# Designing a nanobody against a DNA-binding phage protein

The target is a DNA-binding phage protein, or possibly one domain of it.

Target sequence: MTLPDNYRRVLELIPTGSERPITNREIQRITGLSERAIREIVQRLTVSYKIPIGNVRGHNPGYYFPTNDAERFQGMIELDKQVTEEQKRLEVIKYGNLNEQDKYLKGGLV

Starting nanobody: EVQLVESGGGQVETGGSLRLSCQASGSVDDILIEAWFRQRPGKEREFVATIRLKDGSTTYGSSVKGRFTISRDNAKSTVYLQMNSLKPEDTAVYYCYAVTLDEESWGQGTQVTVSS

Predicted structure:
């Protein structure tokens, strides 16, 4: 299976290990690709090409290739938090009290 | 806040078995993932096993896969580590670890010593 040129360009920039991850912004600067395109490429590299790519958030953010079980676990945790946040958003859309915004807007607009 | 208390550590001979427990208290309904880590003498803390509470899926460190089993009793908010076929290399302080959306919590650790 051959890799599209832009996928290879992104893959080549991802560092090994979690000490100095590469940020989406840094990849944008080097490749000229948009933030969204880079996220889609990383998702495809992971899902379609089965390449484990960690993504950390917070103080030292970015993408990296895990080198051991702890670095795998670190990448798994961050993704699980994102999935949980999205699921909580979905639950509010499905079941949340309609007009809940009135608690905040009417108090500020009156 | 989540508080974690480990128990079940001790001394065992090579080839033996030991079962660790970690009871969670506090905001236990907020826990997404529980895990075991260990710190061997002179080494950094290393990953042992994890369980995802949502679907019960488990992942193991390569050095313990096939010998250790993580499980959870949801009613008791307690995670277990069944350690079989123990080796001297498994000698370490074992730590329980829990993750919520907002924070990470560590237990105090329990010593496991595997003698020759």
């Amino acid at each position: 299976m051959t890799l599209p040129d832009n996928y290879r360009r992104v893959l080549e920039l991802i560092p090994t290990g979690s000490e100095r991850p590469i940020t989406n912004r840094e990849i944008q600067r080097i490749t000229g690709l948009s933030e969204r395109a880079i996220r889609e490429i990383v998702q495809r590299l992971t899902v379609s090409y089965k390449i484990p790519i960690g993504n950390v958030r917070g103080h030292n953010p970015g993408y990296y290739f895990p080198t051991n079980d702890a670095e795998r676990f670190q990448g798994m945790i961050e993704l699980d938090k994102q999935v949980t946040e999205e699921q909580k958003r979905l639950e509010v859309i499905k079941y949340g009290n309609l007009n809940e915004q009135d608690k905040y807007l009417k108090g500020g607009l009156v | 806040e989540v508080q974690l208390v480990e128990s079940g550590g001790g001394q065992v001979e090579t080839g033996g078995s030991l079962r660790l427990s970690c009871q969670a208290s506090g905001s236990v309904d907020d826990i997404l993932i529980e895990a075991w880590f260990r710190q061997r003498p002179g080494k950094e803390r290393e990953f042992v096993a994890t369980i995802r509470l949502k679907d019960g899926s488990t992942t193991y460190g390569s050095s313990v896969k096939g010998r250790f089993t993580i499980s959870r009793d949801n009613a008791k908010s307690t995670v277990y580590l069944q350690m079989n076929s123990l080796k001297p290399e498994d000698t370490a302080v074992y730590y329980c670890y829990a993750v919520t959306l907002d924070e990470e919590s560590w237990g105090q650790g329990t010593q496991v010593t595997v003698s020759s």

The site is a helical stretch of the target from D69 to E91, with hydrophobic, polar and charged side chains. All structures and binding effects here come from computation, not measurement. Residues are numbered sequentially along each chain, not by an antibody scheme.

Each variant is compared with the parent sequence, the best design up to that point. The starting nanobody has no reliably modelled position on the target.

## Variant 1: L101Q

Problem: What happens when leucine 101 in the binder's CDR3 becomes a polar glutamine?

Solution: Predicted binding is essentially unchanged. Q101 is modelled with a backbone hydrogen bond to target K81, and it touches and hydrogen-bonds to E85. The start offers no dependable contacts for comparison, and the edit is not kept.

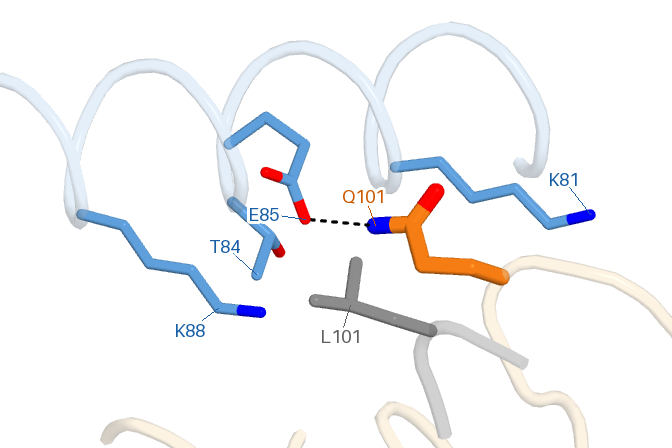
L101Q is shown near target K81, T84, E85 and K88, with the old side chain gray, the new one orange and target residues blue. Dashes in these pictures mark polar contacts in a single prediction; a bond that most other predictions lack is treated as absent in the text.

## Variant 2: K54F

Problem: How does the binder fare with phenylalanine replacing lysine 54 in CDR2?

Solution: It is predicted to bind far better. Where the lysine had no clear placement, F54 rests against target T84, Q87 and K88. These polar residues also have hydrocarbon portions, which probably offer the ring a surface to cover. K54F enters the parent sequence.

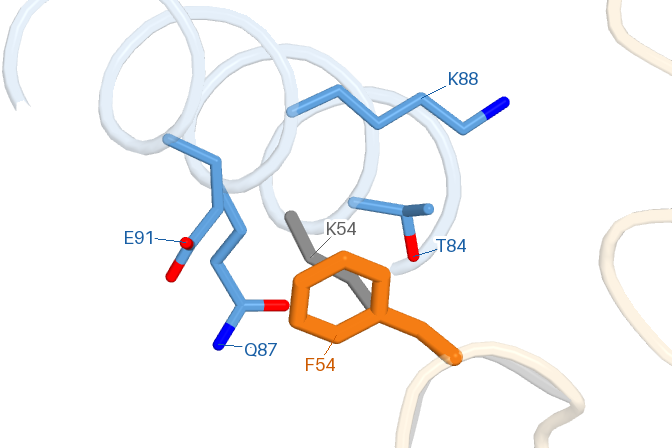
K54F is shown near target T84, Q87, K88 and E91, with the old binder laid onto the new pose.

## Variant 3: R52E

Problem: What follows from reversing the charge at binder position 52 in CDR2?

Solution: Computed binding goes down sharply. R52 lies against target D80, forms a salt bridge with it, and hydrogen-bonds to T84 and Q87. With glutamate, no reliable complex emerges, plausibly because its negative charge repels D80. Arginine stays.

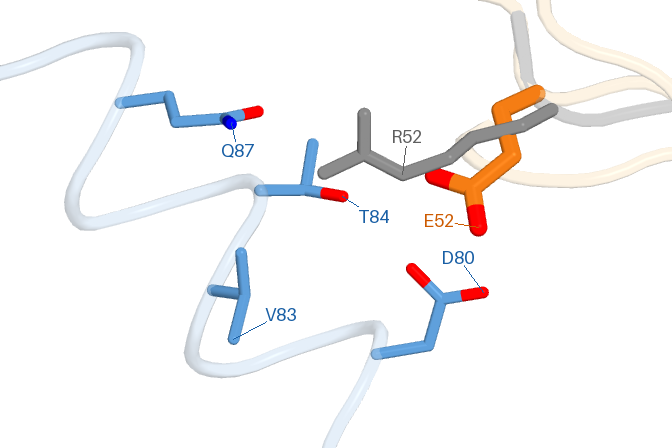
R52E is shown beside target D80, V83, T84 and Q87.

## Variant 4: A35P

Problem: What does proline do in place of alanine 35 in the binder's CDR1?

Solution: It brings a large predicted loss and is discarded. A35 touches target F73, whereas the proline variant cannot be placed with confidence. Proline restricts the backbone and lacks an amide hydrogen, so it may distort this part of the nanobody.

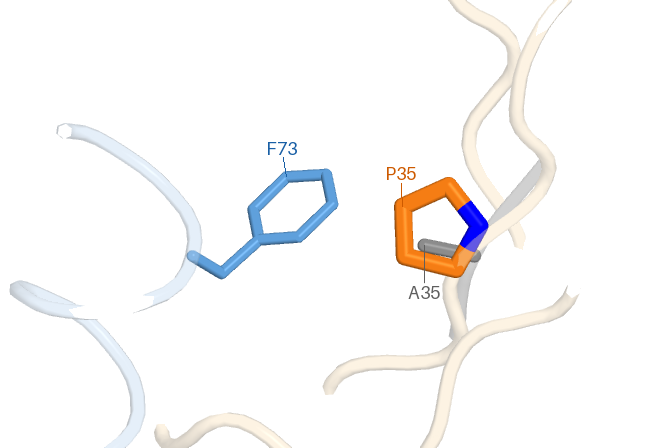
A35P is shown next to target F73.

## Variant 5: L101I

Problem: Does it matter if binder L101 in CDR3 becomes its isomer, isoleucine?

Solution: Predicted binding hardly moves, so leucine remains. The backbone hydrogen bond to target K81 survives, while contact with E85 disappears, as does binder V99's packing against K81. Those lost contacts appear to matter little here.

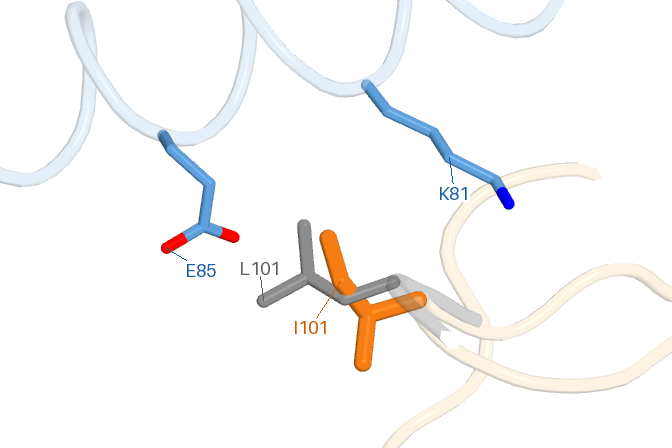
L101I is shown with target K81 and E85.

## Variant 6: V99I

Problem: What is the effect of one extra carbon at binder position 99 in CDR3?

Solution: Predicted binding is greatly reduced, and the edit is dropped. V99 sits against target I77 and K81, but isoleucine leaves the binder's placement uncertain. The contacts do not explain so large an effect from so small a change.

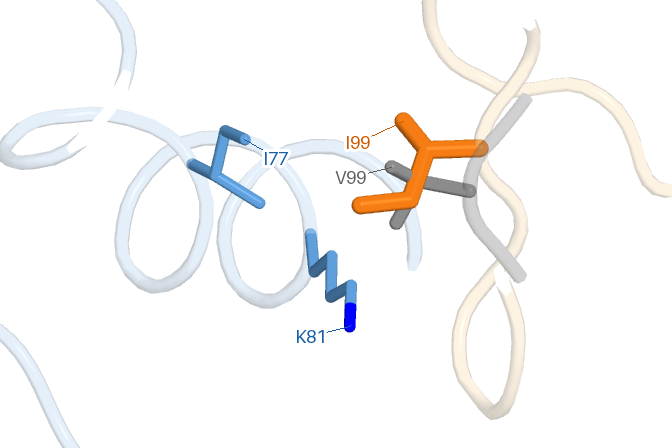
V99I is shown near target I77 and K81.

## Variant 7: I33F

Problem: How does an aromatic ring compare with isoleucine 33 in the binder's CDR1?

Solution: The variant is predicted to bind worse. F33 keeps isoleucine's contacts with target F73 and D80 and adds I77, but binder F54 loses touch with target T84. The ring may shift the binder, trading one contact for another. Isoleucine is retained.

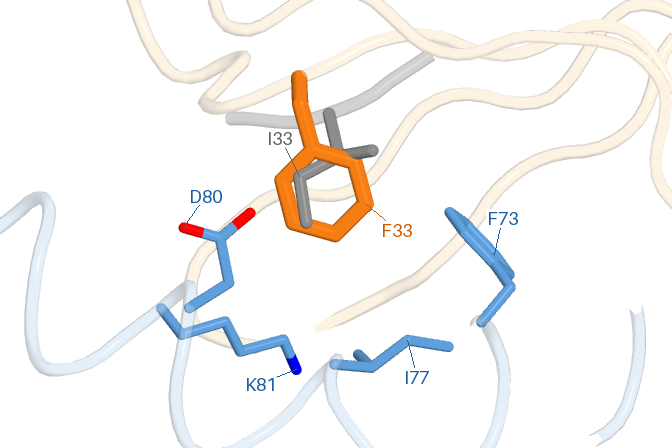
I33F is shown among target F73, I77, D80 and K81.

## Variant 8: V99W

Problem: What if binder V99 in CDR3 becomes tryptophan?

Solution: Computed binding falls steeply. Valine's contacts with target I77 and K81 give way to an uncertain arrangement, perhaps because the double ring's shape does not fit these surroundings. The parent sequence stands.

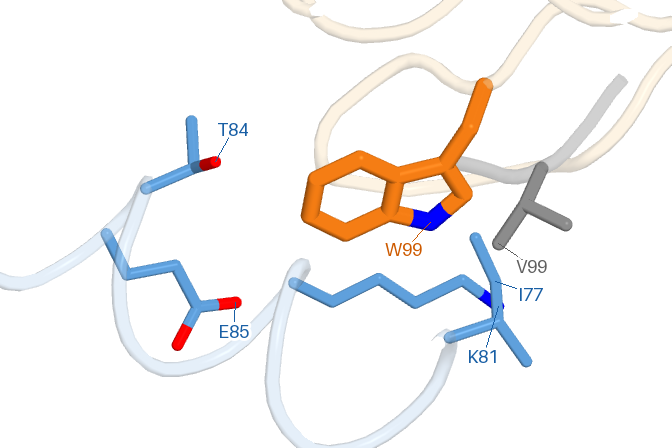
V99W is shown with target I77, K81, T84 and E85.

## Variant 9: Y97D

Problem: How does the design respond to aspartate in place of binder Y97 in CDR3?

Solution: A large predicted loss follows, so tyrosine stays. Y97 lies against target F73 and I77, and the variant has no dependable pose. A short, charged side chain is probably a poor partner for these hydrophobic residues.

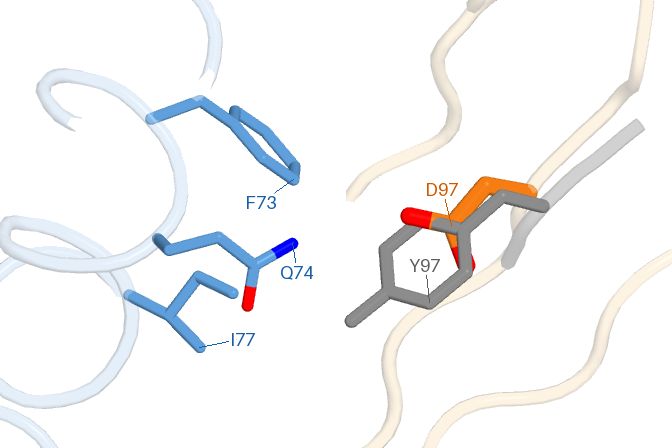
Y97D is shown beside target F73, Q74 and I77.

## Variant 10: F54H

Problem: What comes of exchanging binder F54 in CDR2 for another ring, histidine?

Solution: The variant is predicted to bind far worse and is set aside. Phenylalanine covers target T84, Q87 and K88, while histidine yields no trustworthy complex. Its smaller, more polar ring likely cannot supply the same packing.

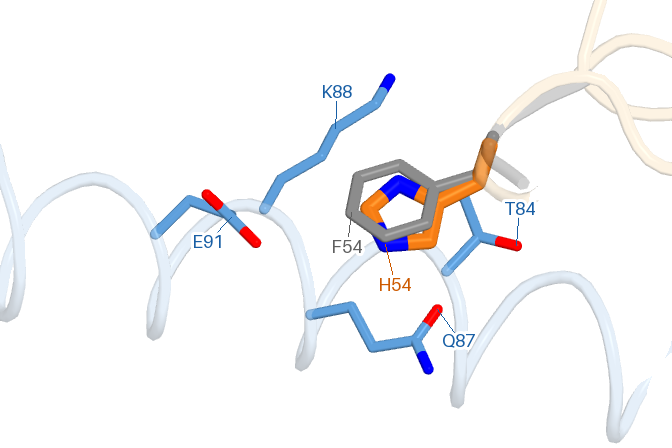
F54H is shown near target T84, Q87, K88 and E91.

## Variant 11: L101Q

Problem: What does glutamine at CDR3 position 101 do now that the binder carries F54?

Solution: Predicted binding is improved, and L101Q is carried forward. Q101 keeps the backbone hydrogen bond to target K81 and loses leucine's contact with E85, which does not explain the gain. The edit was neutral in the starting design, so its value seems to depend on F54 first settling the binder.

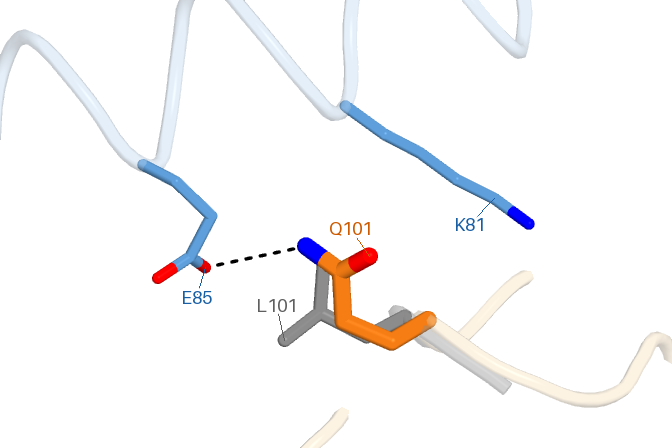
L101Q is shown next to target K81 and E85.

## Variant 12: I33R

Problem: What happens when binder I33 in CDR1 becomes a positively charged arginine?

Solution: Computed binding goes up. Isoleucine touched target F73 and D80; arginine keeps F73, reaches M76 and forms a salt bridge with D80. Binder R52 loses its packing against D80 but keeps its own salt bridge. Arginine's hydrocarbon stem and charged tip seem suited to this border between hydrophobic and acidic surface. I33R joins the parent sequence.

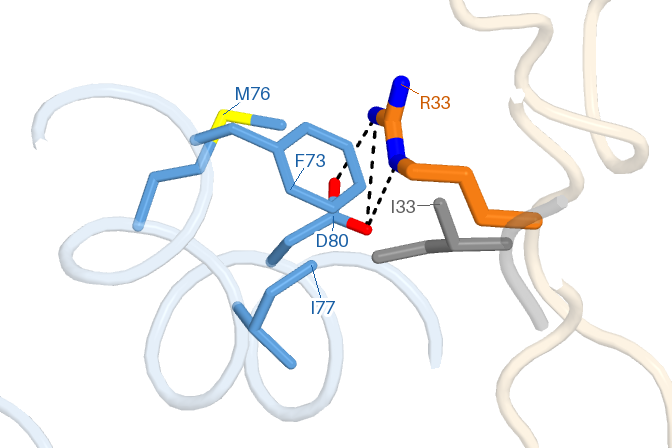
I33R is shown among target F73, M76, I77 and D80.

## Variant 13: R52K

Problem: How does lysine compare with arginine at binder position 52 in CDR2?

Solution: Predicted binding is about the same, and arginine remains. Lysine reproduces the salt bridge to target D80 and the hydrogen bonds to T84 and Q87. Together with R52E, this suggests that a long, positive side chain is what counts.

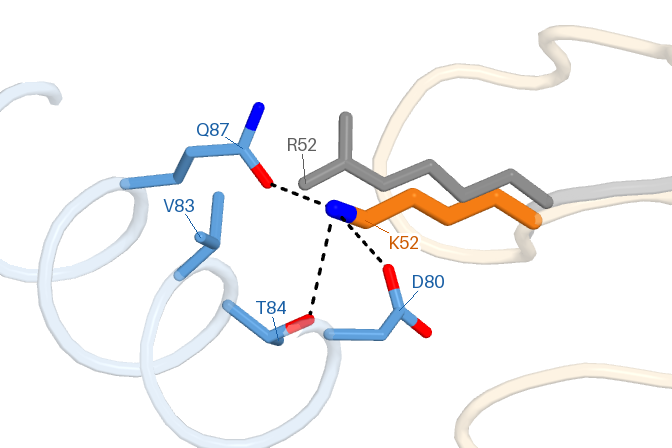
R52K is shown with target D80, V83, T84 and Q87.

## Variant 14: F54K

Problem: What if binder position 54 in CDR2 now returns to its original lysine?

Solution: The predicted loss is large. K54 touches target Q87 and forms a salt bridge with E91, but gives up phenylalanine's contacts with T84 and K88. Elsewhere, binder Q101 gains a hydrogen bond to target K81's backbone, and binder T100 loses its backbone bond to K81. The salt bridge apparently cannot replace the ring's packing, and F54 stays.

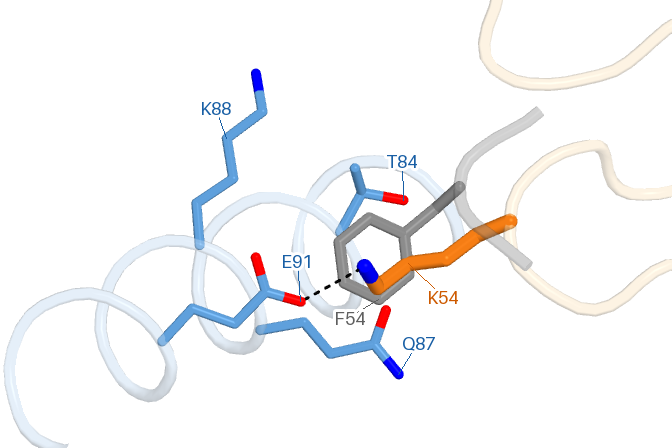
F54K is shown beside target T84, Q87, K88 and E91.

## Variant 15: V99Y

Problem: How does tyrosine fare in place of binder V99 in CDR3?

Solution: It gives a predicted gain and is adopted. In this parent sequence, valine only grazes target I77 and K81. Tyrosine packs against both, reaches F73 and hydrogen-bonds to D80. Again, binder Q101 gains a hydrogen bond to target K81 as binder T100 loses one.

A single ring with a hydroxyl may fit where isoleucine and tryptophan do not. However, those were tried before L101Q+I33R, so the surroundings also differ.

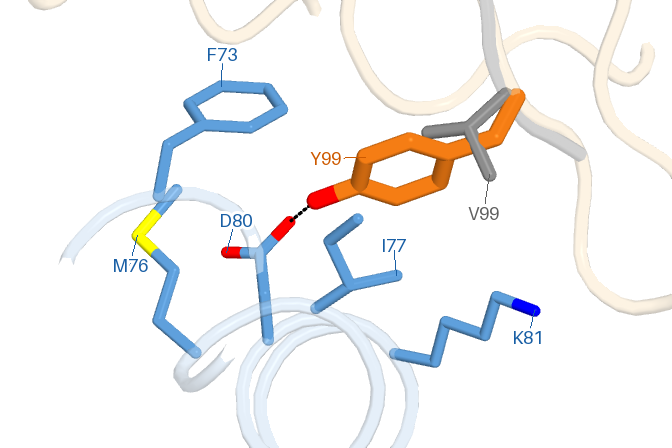
V99Y is shown among target F73, M76, I77, D80 and K81.

## Variant 16: R33W

Problem: What results from replacing binder R33 in CDR1 with tryptophan?

Solution: Predicted binding is much reduced, and arginine is kept. R33 contacts target F73 and M76 and pairs with D80, whereas the variant has no reliable placement. Tryptophan cannot form that salt bridge and, like phenylalanine earlier, may be too broad for this position.

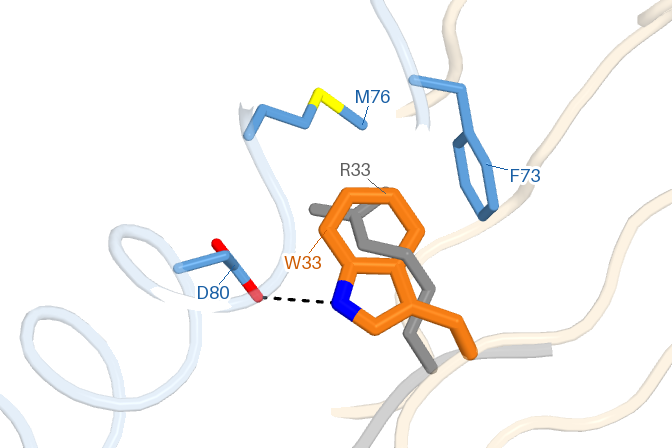
R33W is shown near target F73, M76 and D80.

## What this target wants from a binder

The best design carries I33R+K54F+V99Y+L101Q and is predicted to bind far better than the start, with a confidently modelled interface.

Final sequence: EVQLVESGGGQVETGGSLRLSCQASGSVDDILREAWFRQRPGKEREFVATIRLFDGSTTYGSSVKGRFTISRDNAKSTVYLQMNSLKPEDTAVYYCYAYTQDEESWGQGTQVTVSS

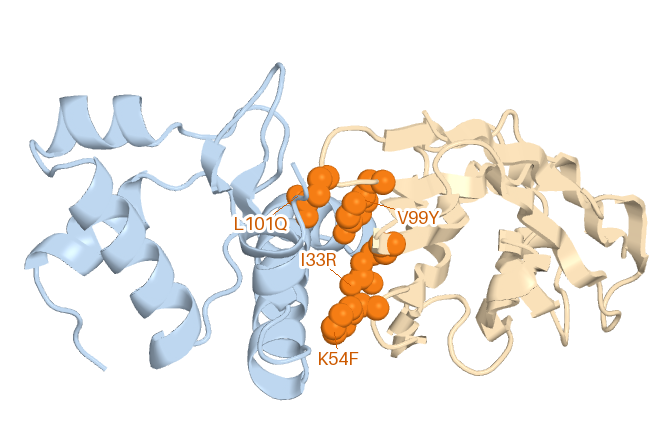
The final complex shows the target in pale blue and the binder in pale orange, with the side chains of I33R+K54F+V99Y+L101Q as orange spheres.

The predictions favor a binder that surrounds target F73, here with R33, A35, F37, F47, T50, Y97 and Y99. The binder's framework extends the interface, with F47 against target D69 and A70, and S62 hydrogen-bonded to D69, though neither position was varied.

Around target D80, they favor positive charges and hydrogen bonds: arginine at binder position 33, arginine or lysine at 52, and tyrosine at 99. Further along, they favor phenylalanine at 54, which in the final design covers target Q87, K88 and E91, and glutamine at 101, which hydrogen-bonds to target K81 and E85.

The computed results argue against acidic residues at binder positions 52 and 97, proline at 35, phenylalanine or tryptophan at 33, and histidine or lysine at 54. Isoleucine and tryptophan at 99 are also disfavored, at least in the parent sequence where they were tried.